# Side-chain changes in an antibody against osmotically inducible protein C

The starting design is an antibody Fv that sits across a mostly helical face of osmotically inducible protein C from Flavobacteriaceae. All structures and outcomes here are computed rather than measured, so real binding may differ.

Target: MGAFASCILKNVERFSGMMKFSYTKATIEVNATRLENPPRMEHLIYNVTIYTNDKKLNTDLLKKNIEKFGTIYNTVKLSCAISGTVSVKQHV

Starting design: VH: QVQLVQSGAEVKKPGSSVKVSCKASGYTFTDYDMHWVRQAPGQGLEWIGVIGPKFGLTAYNQKFKGRATITADKSTSTAYMELSSLRSEDTAVYYCAREEIYDEPSNGIMDVWGQGTLVTVSS VL: QIQLTQSPSSLSASVGDRVTITCSASSSVGDLYWYQQKPGKAPKAWIYKASNLESGVPSRFSGSGSGTDYTLTISSLQPEDFATYYCQQDKGSDYTFGGGTKVEIK

The predicted pose of the binder on its target:
């Protein structure tokens, strides 16, 4: 879970430069469900929050980019379902 | 005007390698992803991989991982795809295609394609 | 990998016919796109995000669907519409194309 979260947040930073948006903070929550027999993850859910006042940020495109180049995302995707969100909160 | 111009057709022997180039013009090269897609004669389209040229990030179709290498040269606005250990089933037209990633109403489609490069692998 | 199955693989139709092409995915996709390809030419971007026409695409084309089942429809087929149509999906680094549907003159 830590490596997954770090991989996602590193890609947020990389794509902030490429997509030309600024942000003050990004957070991620990662949750997983388990199956028994054998023990394995069934579904991994991640929720990224970007703290920014940038009105131009396309969160769907950011999500696509971080998943496209996410090594850990594409490795875990081979063995469990992944769903996620990328949301914006305005910085007050 | 946006263009992708690919290198010329190649004839290769089994076991060799080929490197196809794709020179971009008319846009900021590092702002768009570049895909490689192939089409065997009479067959459909097959995705090989993608490069984000700004940071050199790549992703590959697992079928080609270990044989395909995608690179980009930012100074010449040129992407490359190298395929090694060629076999006759690698005979195909190889396309580069730009992914639209900054236009608000369109995103994610391969909106501009190169003319294609025929690679023939003959025994 | 997510498999995309297009149906039919080919069809013969007359000018003026209504044509419907389907694209079925083995599991839920990211976004769904359509491309038009004429013989000897590179594919052209046609429909993005299932239902949005690219610039210059005639309004007789439409797309619909969600989840695993998608369609491309031509309401009144024209001579310039005889081509092969491909669907394509993206989810992470899983980019896949359907096998294509060839639309031929009857």
């Amino acid at each position: 879970m830590g490596a997954f979260a770090s991989c996602i947040l590193k890609n947020v930073e990389r794509f902030s430069g490429m997509m030309k948006f600024s942000y003050t903070k990004a957070t991620i929550e990662v949750n997983a469900t388990r199956l028994e027999n054998p023990p394995r993850m069934e579904h991994l859910i991640y929720n990224v929050t970007i703290y920014t006042n940038d009105k131009k940020l396309n969160t769907d495109l950011l999500k696509k980019n971080i998943e496209k180049f996410g090594t850990i995302y594409n490795t875990v995707k081979l063995s469990c379902a992944i769903s996620g969100t990328v949301s914006v909160k305005q910085h007050v | 005007q946006v263009q992708l111009v690919q290198s010329g057709a190649e004839v290769k022997k089994p076991g060799s390698s080929v490197k196809v180039s794709c020179k971009a013009s008319g846009y900021t090269f590092t702002d768009y992803d570049m895909h490689w897609v192939r089409q065997a004669p009479g067959q459909g389209l097959e995705w090989i991989g993608v490069i984000g040229p700004k940071f050199g990030l790549t992703a590959y179709n697992q079928k080609f991982k270990g044989r395909a290498t995608i690179t980009a040269d930012k100074s010449t606005s040129t992407a490359y795809m190298e395929l090694s250990s060629l076999r006759s089933e690698d005979t195909a037209v190889y396309y580069c295609a730009r992914e639209e990633i900054y236009d608000e109403p369109s995103n994610g489609i391969m909106d501009v394609w190169g003319q294609g490069t025929l690679v023939t692998v003959s025994s | 990998q997510i498999q995309l199955t297009q149906s039919p693989s080919s069809l013969s139709a007359s000018v003026g016919d209504r044509v419907t092409i389907t694209c079925s995915a083995s599991s839920s996709v990211g976004d769904l796109y359509w491309y038009q390809q004429k013989p000897g030419k590179a594919p052209k971007a046609w429909i993005y995000k299932a239902s949005n026409l690219e610039s210059g695409v005639p309004s007789r084309f439409s797309g619909s669907g969600s989840g695993t089942d998608y369609t491309l429809t031509i309401s009144s087929l024209q001579p310039e519409d005889f081509a092969t149509y491909y669907c394509q999906q993206d989810k992470g680094s899983d980019y896949t194309f359907g096998g294509g549907t060839k639309v031929e003159i009857k």

The prefixes H: and L: mark the heavy and light chains, and target residues have none. Numbering is sequential along each chain. The heavy-chain loops cover Phe15, Met18, Met19 and Phe69, acidic side chains pair with Lys20, Lys64 and Lys68, and CDR-L3 reaches Asn74.

## H:aspartate 33 to glutamine and H:tyrosine 102 to glycine

H:Asp33 in CDR-H1 forms a salt bridge with Lys68 and touches Phe69. H:Tyr102 in CDR-H3 lies against Met18 and Met19, hydrogen bonding to the Met18 backbone. The candidate is predicted to bind worse and is dropped. Its placement is too uncertain for contacts to explain why.

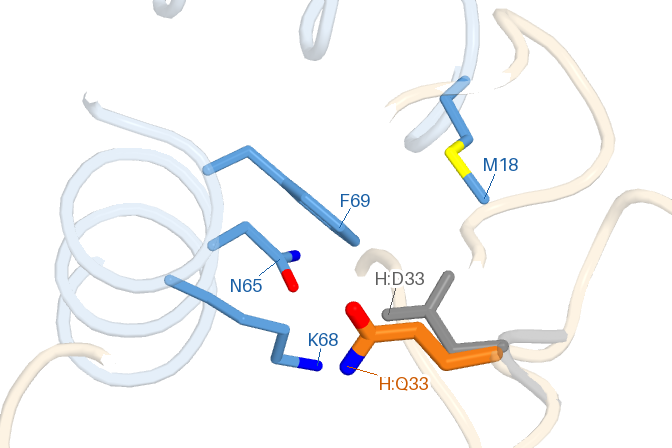
H:aspartate 33 to glutamine is overlaid on the earlier pose, with the old side chain gray, the new one orange, and target Met18, Asn65, Lys68 and Phe69 blue. In every panel, a dashed line is a polar contact in that particular model; some don't hold up in repeat predictions, and the text doesn't count them.

## H:aspartate 33 to phenylalanine

The same aspartate, paired with Lys68, becomes aromatic. This candidate comes out far ahead in the prediction and becomes the working design. H:Phe33 nestles among Phe15, Asn65, Lys68 and Phe69, while H:Ala59 gains contact with Phe69 and H:Ile101 with Phe15. Filling this largely nonpolar site probably outweighs the lost salt bridge.

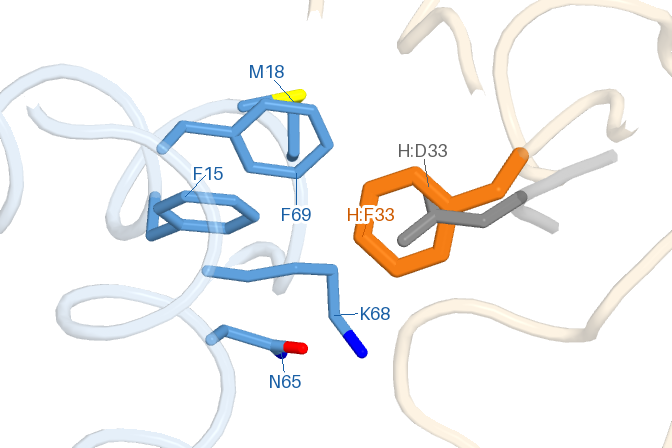
H:aspartate 33 to phenylalanine is shown with Phe15, Met18, Asn65, Lys68 and Phe69.

## H:lysine 54 to tyrosine

H:Lys54 in CDR-H2 rests on Met18. Predicted binding is about the same with tyrosine, so lysine stays. The ring touches Gly17 and Met18, but H:Leu57 and H:Ile101 lose Phe15, so gains and losses may cancel.

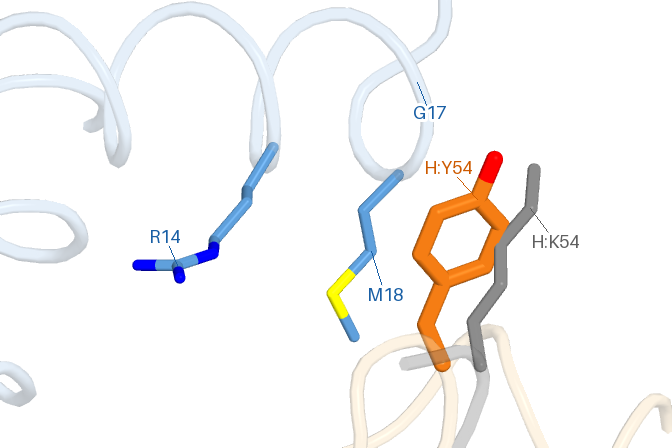
H:lysine 54 to tyrosine is shown with Arg14, Gly17 and Met18.

## H:threonine 58 to tryptophan

H:Thr58 in CDR-H2 only grazes Phe69. Tryptophan comes out behind in the prediction and is not kept. It merely brushes Phe69 and Thr71, and these contacts leave the decline unexplained.

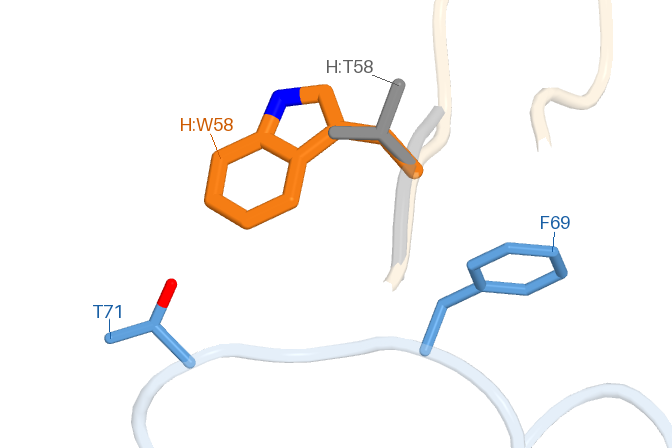
H:threonine 58 to tryptophan is shown with Phe69 and Thr71.

## L:aspartate 31 to asparagine

L:Asp31 in CDR-L1 forms a salt bridge with Lys64. With the amide, the candidate is predicted to bind far worse, and aspartate stays. L:Asn31 makes no stable target contact, although H:Glu99 picks up Lys64. Since size hardly changes, the negative charge at this spot is probably what matters.

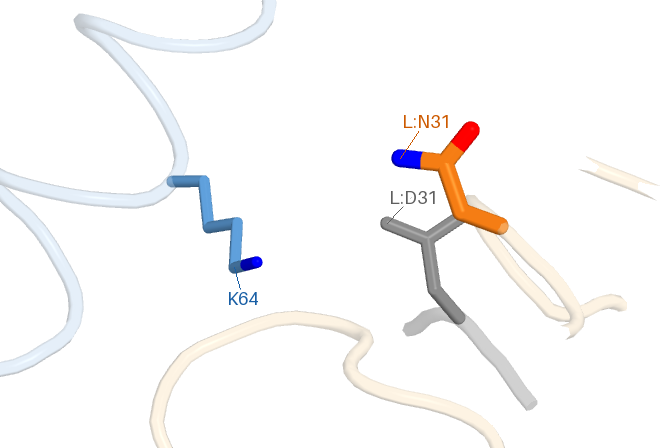
L:aspartate 31 to asparagine is shown with Lys64.

## H:threonine 58 to valine and H:glycine 108 to glutamate

H:Thr58 skims Phe69, and H:Gly108 in CDR-H3 scarcely reaches Lys64. The pair comes out ahead in the prediction, and both changes enter the working design. H:Val58 remains peripheral, whereas H:Glu108 lies against Leu61 and forms a salt bridge with Lys64. That pairing is a plausible reason, though neither change is tested alone.

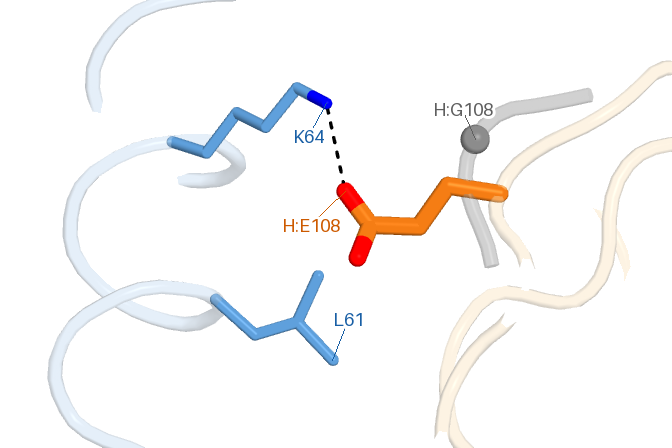
H:glycine 108 to glutamate is shown with Leu61 and Lys64.

## L:aspartate 90 to tyrosine and L:lysine 91 to glutamate

In CDR-L3, L:Asp90 pairs with Lys64, while L:Lys91 has no lasting target contact. This candidate is predicted to bind better, and both changes carry forward. L:Tyr90 leans on Lys64. L:Glu91 contacts Tyr73 and Lys77, hydrogen bonding to the first and forming a salt bridge with the second. The wider footprint may offset both the lost salt bridge and the closeness of L:Glu91 to the like-charged Glu67.

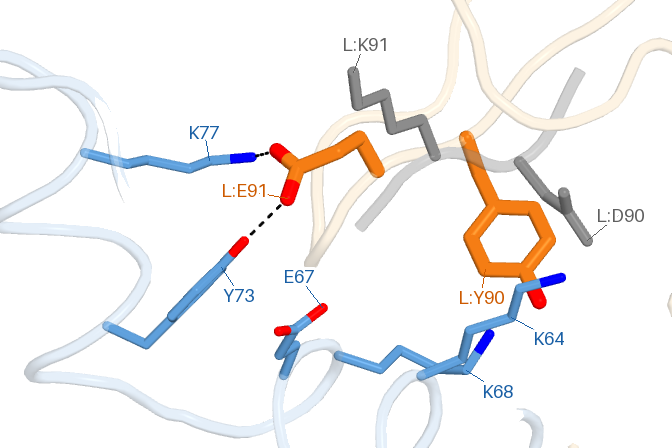
L:aspartate 90 to tyrosine and L:lysine 91 to glutamate are shown with Lys64, Glu67, Lys68, Tyr73 and Lys77.

## H:glutamate 108 to glutamine and L:tyrosine 95 to glutamine

H:Glu108 pairs with Lys64, and L:Tyr95 in CDR-L3 hydrogen bonds to Lys68. The prediction puts this candidate far behind, and it is discarded. H:Gln108 retains only Leu61, L:Gln95 hardly reaches Lys68, and L:Glu91 loses Tyr73. A looser hold on both lysines is the likely cause, with each change's share unknown.

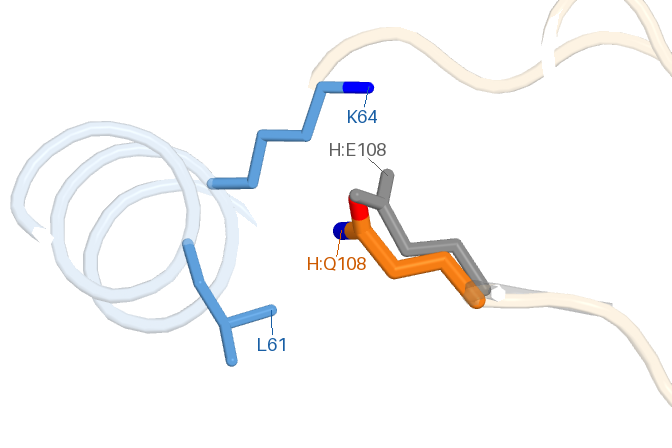
H:glutamate 108 to glutamine is shown with Leu61 and Lys64.

## H:glycine 52 to valine

H:Gly52 in CDR-H2 makes glancing contact with Phe69. The valine candidate is predicted to bind worse, so glycine remains. H:Val52 meets Met18 and Phe69, but H:Leu57 and H:Ile101 come away from Phe15, suggesting that the added bulk disturbs neighboring packing.

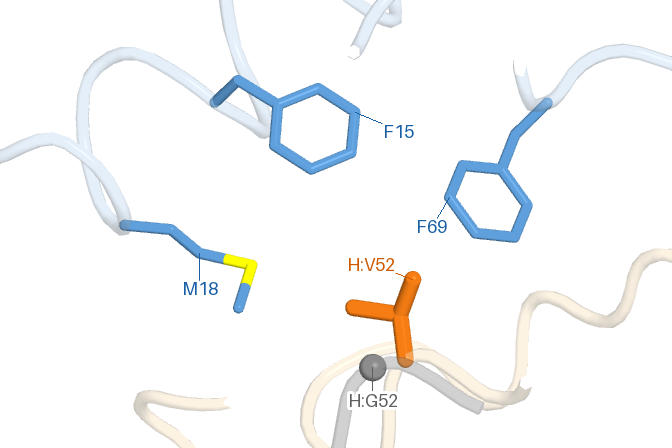
H:glycine 52 to valine is shown with Phe15, Met18 and Phe69.

## H:phenylalanine 55 to glutamate and H:tyrosine 102 to isoleucine

H:Phe55 in CDR-H2 covers Met18, and H:Tyr102 now touches Met19 and Leu61. The candidate comes out about level in the prediction and is not adopted. H:Glu55 lies against Arg14, and H:Ile102 against Met19 and Lys20. The new contacts may roughly replace the old.

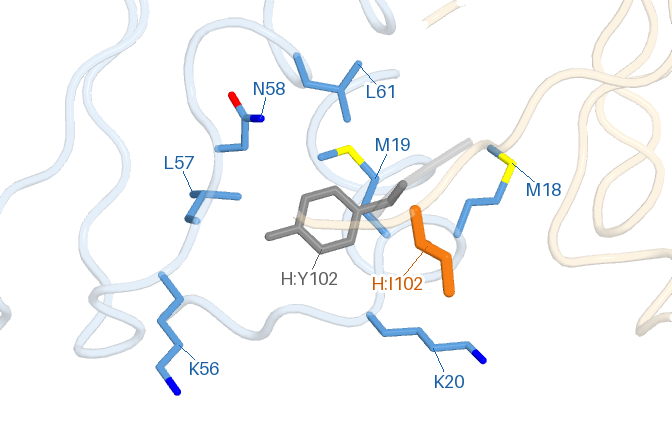
H:tyrosine 102 to isoleucine is shown with target residues including Met18, Met19, Lys20 and Leu61.

## H:lysine 54 to aspartate and H:glutamate 108 to aspartate

H:Lys54 touches Met18 and hydrogen bonds to the Gly17 backbone, while H:Glu108 spans Leu61 and Lys64. Predicted binding is essentially unchanged, and the working design stands. H:Asp54 only grazes Arg14, but H:Asp108 preserves the Lys64 salt bridge, suggesting that charge matters more than length there.

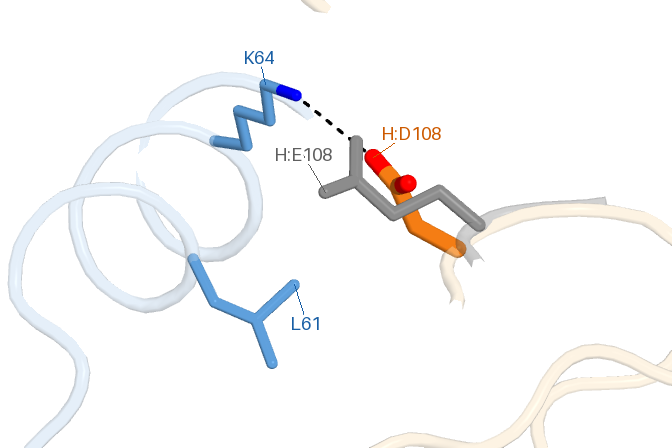
H:glutamate 108 to aspartate is shown with Leu61 and Lys64.

## H:alanine 59 to aspartate

H:Ala59 in CDR-H2 sits against Phe69. Aspartate falls far behind in the prediction and is rejected. No reliable pose emerges, so the cost of placing a charge against the ring is only a possible explanation.

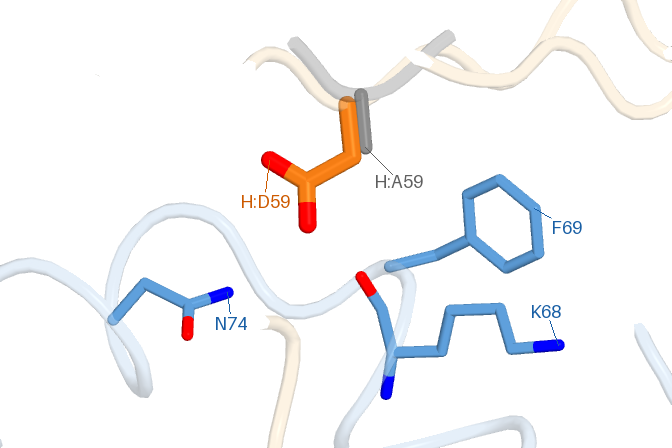
H:alanine 59 to aspartate is shown with Lys68, Phe69 and Asn74.

## L:serine 93 to asparagine

L:Ser93 in CDR-L3 hydrogen bonds to Asn74 through its backbone and side chain. Far worse binding is predicted for asparagine, so serine stays. L:Asn93 gives up Asn74 and rests on Lys68, which H:Phe33 no longer touches. The longer side chain probably cannot match serine's bonding geometry.

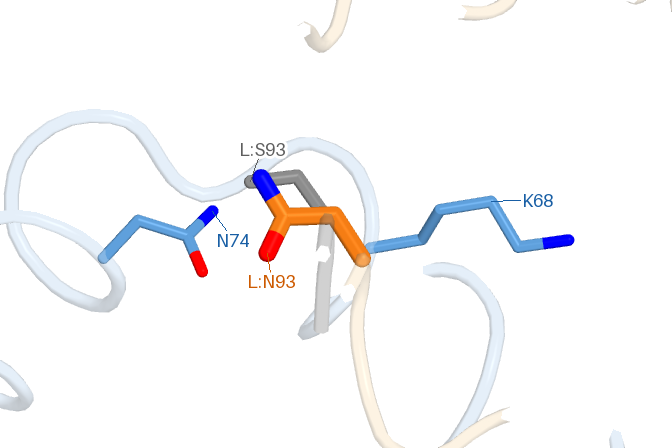
L:serine 93 to asparagine is shown with Lys68 and Asn74.

## H:glutamate 104 to serine and L:tyrosine 90 to aspartate

H:Glu104 in CDR-H3 hydrogen bonds to Asn58 in a target loop, and L:Tyr90 lies along Lys64. Together the changes come out behind in the prediction, and neither is kept. H:Ser104 bonds to the Lys56 backbone and L:Asp90 regains its Lys64 salt bridge, but L:Glu91 loses Tyr73. That loss may contribute, though either change could be responsible.

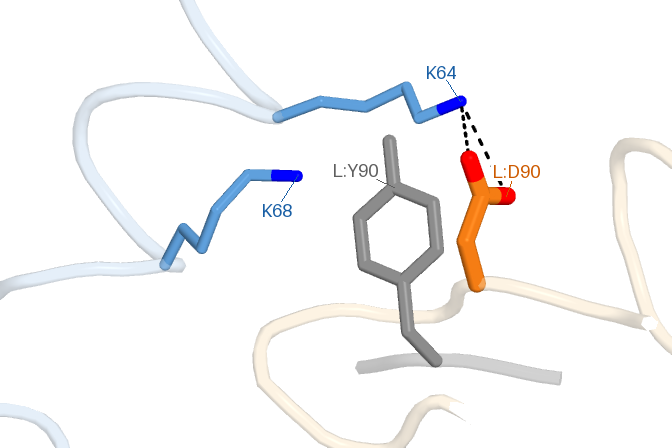
L:tyrosine 90 to aspartate is shown with Lys64 and Lys68.

## H:alanine 59 to leucine

H:Ala59, against Phe69, becomes larger while staying nonpolar. The candidate is predicted to bind far worse and is set aside. H:Leu59 reaches Lys68 and Phe69, but H:Phe33 loses Lys68 and L:Glu91 loses its hydrogen bond to Tyr73. Taken with the aspartate result, this suggests room for only a small residue.

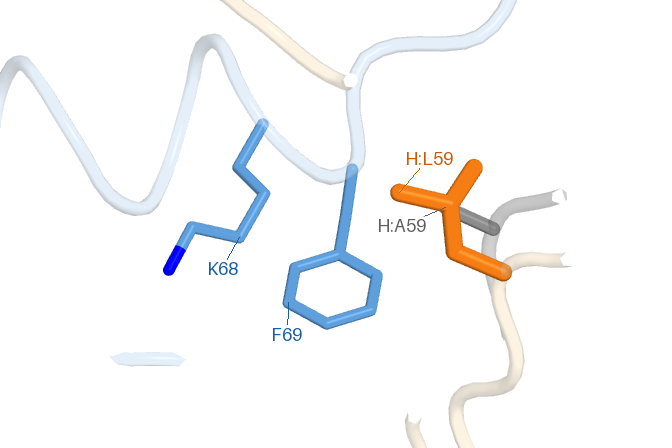
H:alanine 59 to leucine is shown with Lys68 and Phe69.

## H:phenylalanine 33 to valine and L:aspartate 31 to tryptophan

H:Phe33 contacts Phe15, Asn65, Lys68 and Phe69, while L:Asp31 pairs with Lys64. In the prediction the candidate comes out far behind, leaving the working design intact. H:Val33 keeps only Phe69, and L:Trp31 just brushes Lys64. Reduced packing and the missing salt bridge probably both contribute.

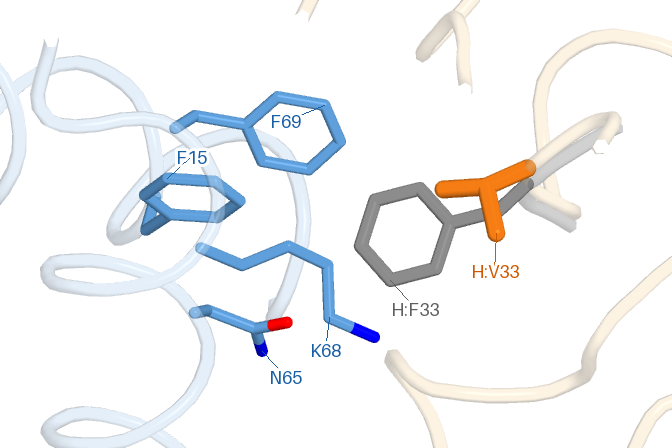
H:phenylalanine 33 to valine is shown with Phe15, Asn65, Lys68 and Phe69.

## H:phenylalanine 33 to glutamine and L:glutamate 91 to lysine

H:Phe33 fills the site by Phe15 and Phe69, and L:Glu91 engages Tyr73 and Lys77. This candidate is predicted to bind worse and is not retained. H:Gln33 hydrogen bonds to Asn65 and Lys68 but misses Phe15, while L:Lys91 keeps only a backbone hydrogen bond to Lys77. The new polar contacts apparently do not repay the lost packing and charge pairing.

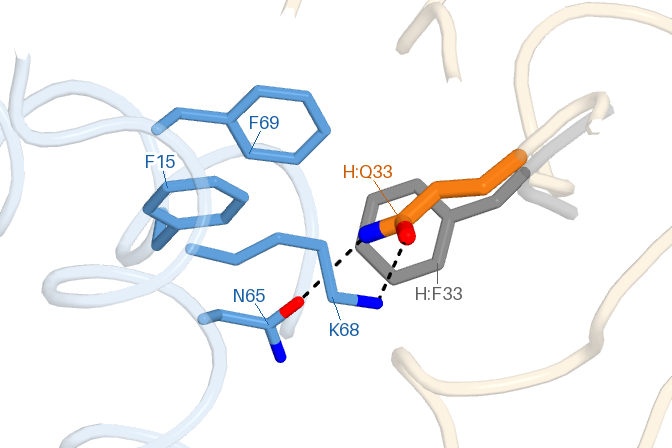
H:phenylalanine 33 to glutamine is shown with Phe15, Asn65, Lys68 and Phe69.

## The final design and what the target favors

The best design carries H:Phe33, H:Val58, H:Glu108, L:Tyr90 and L:Glu91. It is predicted to bind far better than the starting design, with a confidently modelled interface.

Final design: VH: QVQLVQSGAEVKKPGSSVKVSCKASGYTFTDYFMHWVRQAPGQGLEWIGVIGPKFGLVAYNQKFKGRATITADKSTSTAYMELSSLRSEDTAVYYCAREEIYDEPSNEIMDVWGQGTLVTVSS VL: QIQLTQSPSSLSASVGDRVTITCSASSSVGDLYWYQQKPGKAPKAWIYKASNLESGVPSRFSGSGSGTDYTLTISSLQPEDFATYYCQQYEGSDYTFGGGTKVEIK

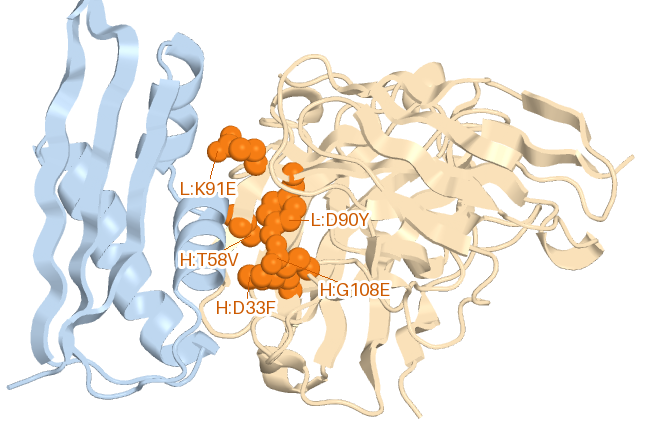
The final complex is shown with the target pale blue, the binder pale orange and the changed side chains as orange spheres.

The predictions favor nonpolar packing over Phe15, Met18 and Phe69, built around an aromatic ring at H:33 and supported by H:Leu57 and H:Ile101. They also favor acids facing the target's lysines. The clearest case is L:Asp31 at Lys64, while paired changes support an acid at H:108 for Lys64 and glutamate at L:91 for Lys77. Acid is not preferred everywhere, since H:Phe33 and L:Tyr90 each replace an aspartate that paired with a lysine. Hydrogen bonds from L:Ser93 to Asn74 and, less certainly, from L:Tyr95 to Lys68 appear worth preserving.

H:54, H:55 and H:102 tolerate some substitutions without predicted gain. The predictions argue against enlarging H:Gly52, H:Ala59 or L:Ser93, placing tryptophan at H:58, or removing the charge at L:31. An added contact appears to offer little when it displaces those of its neighbors.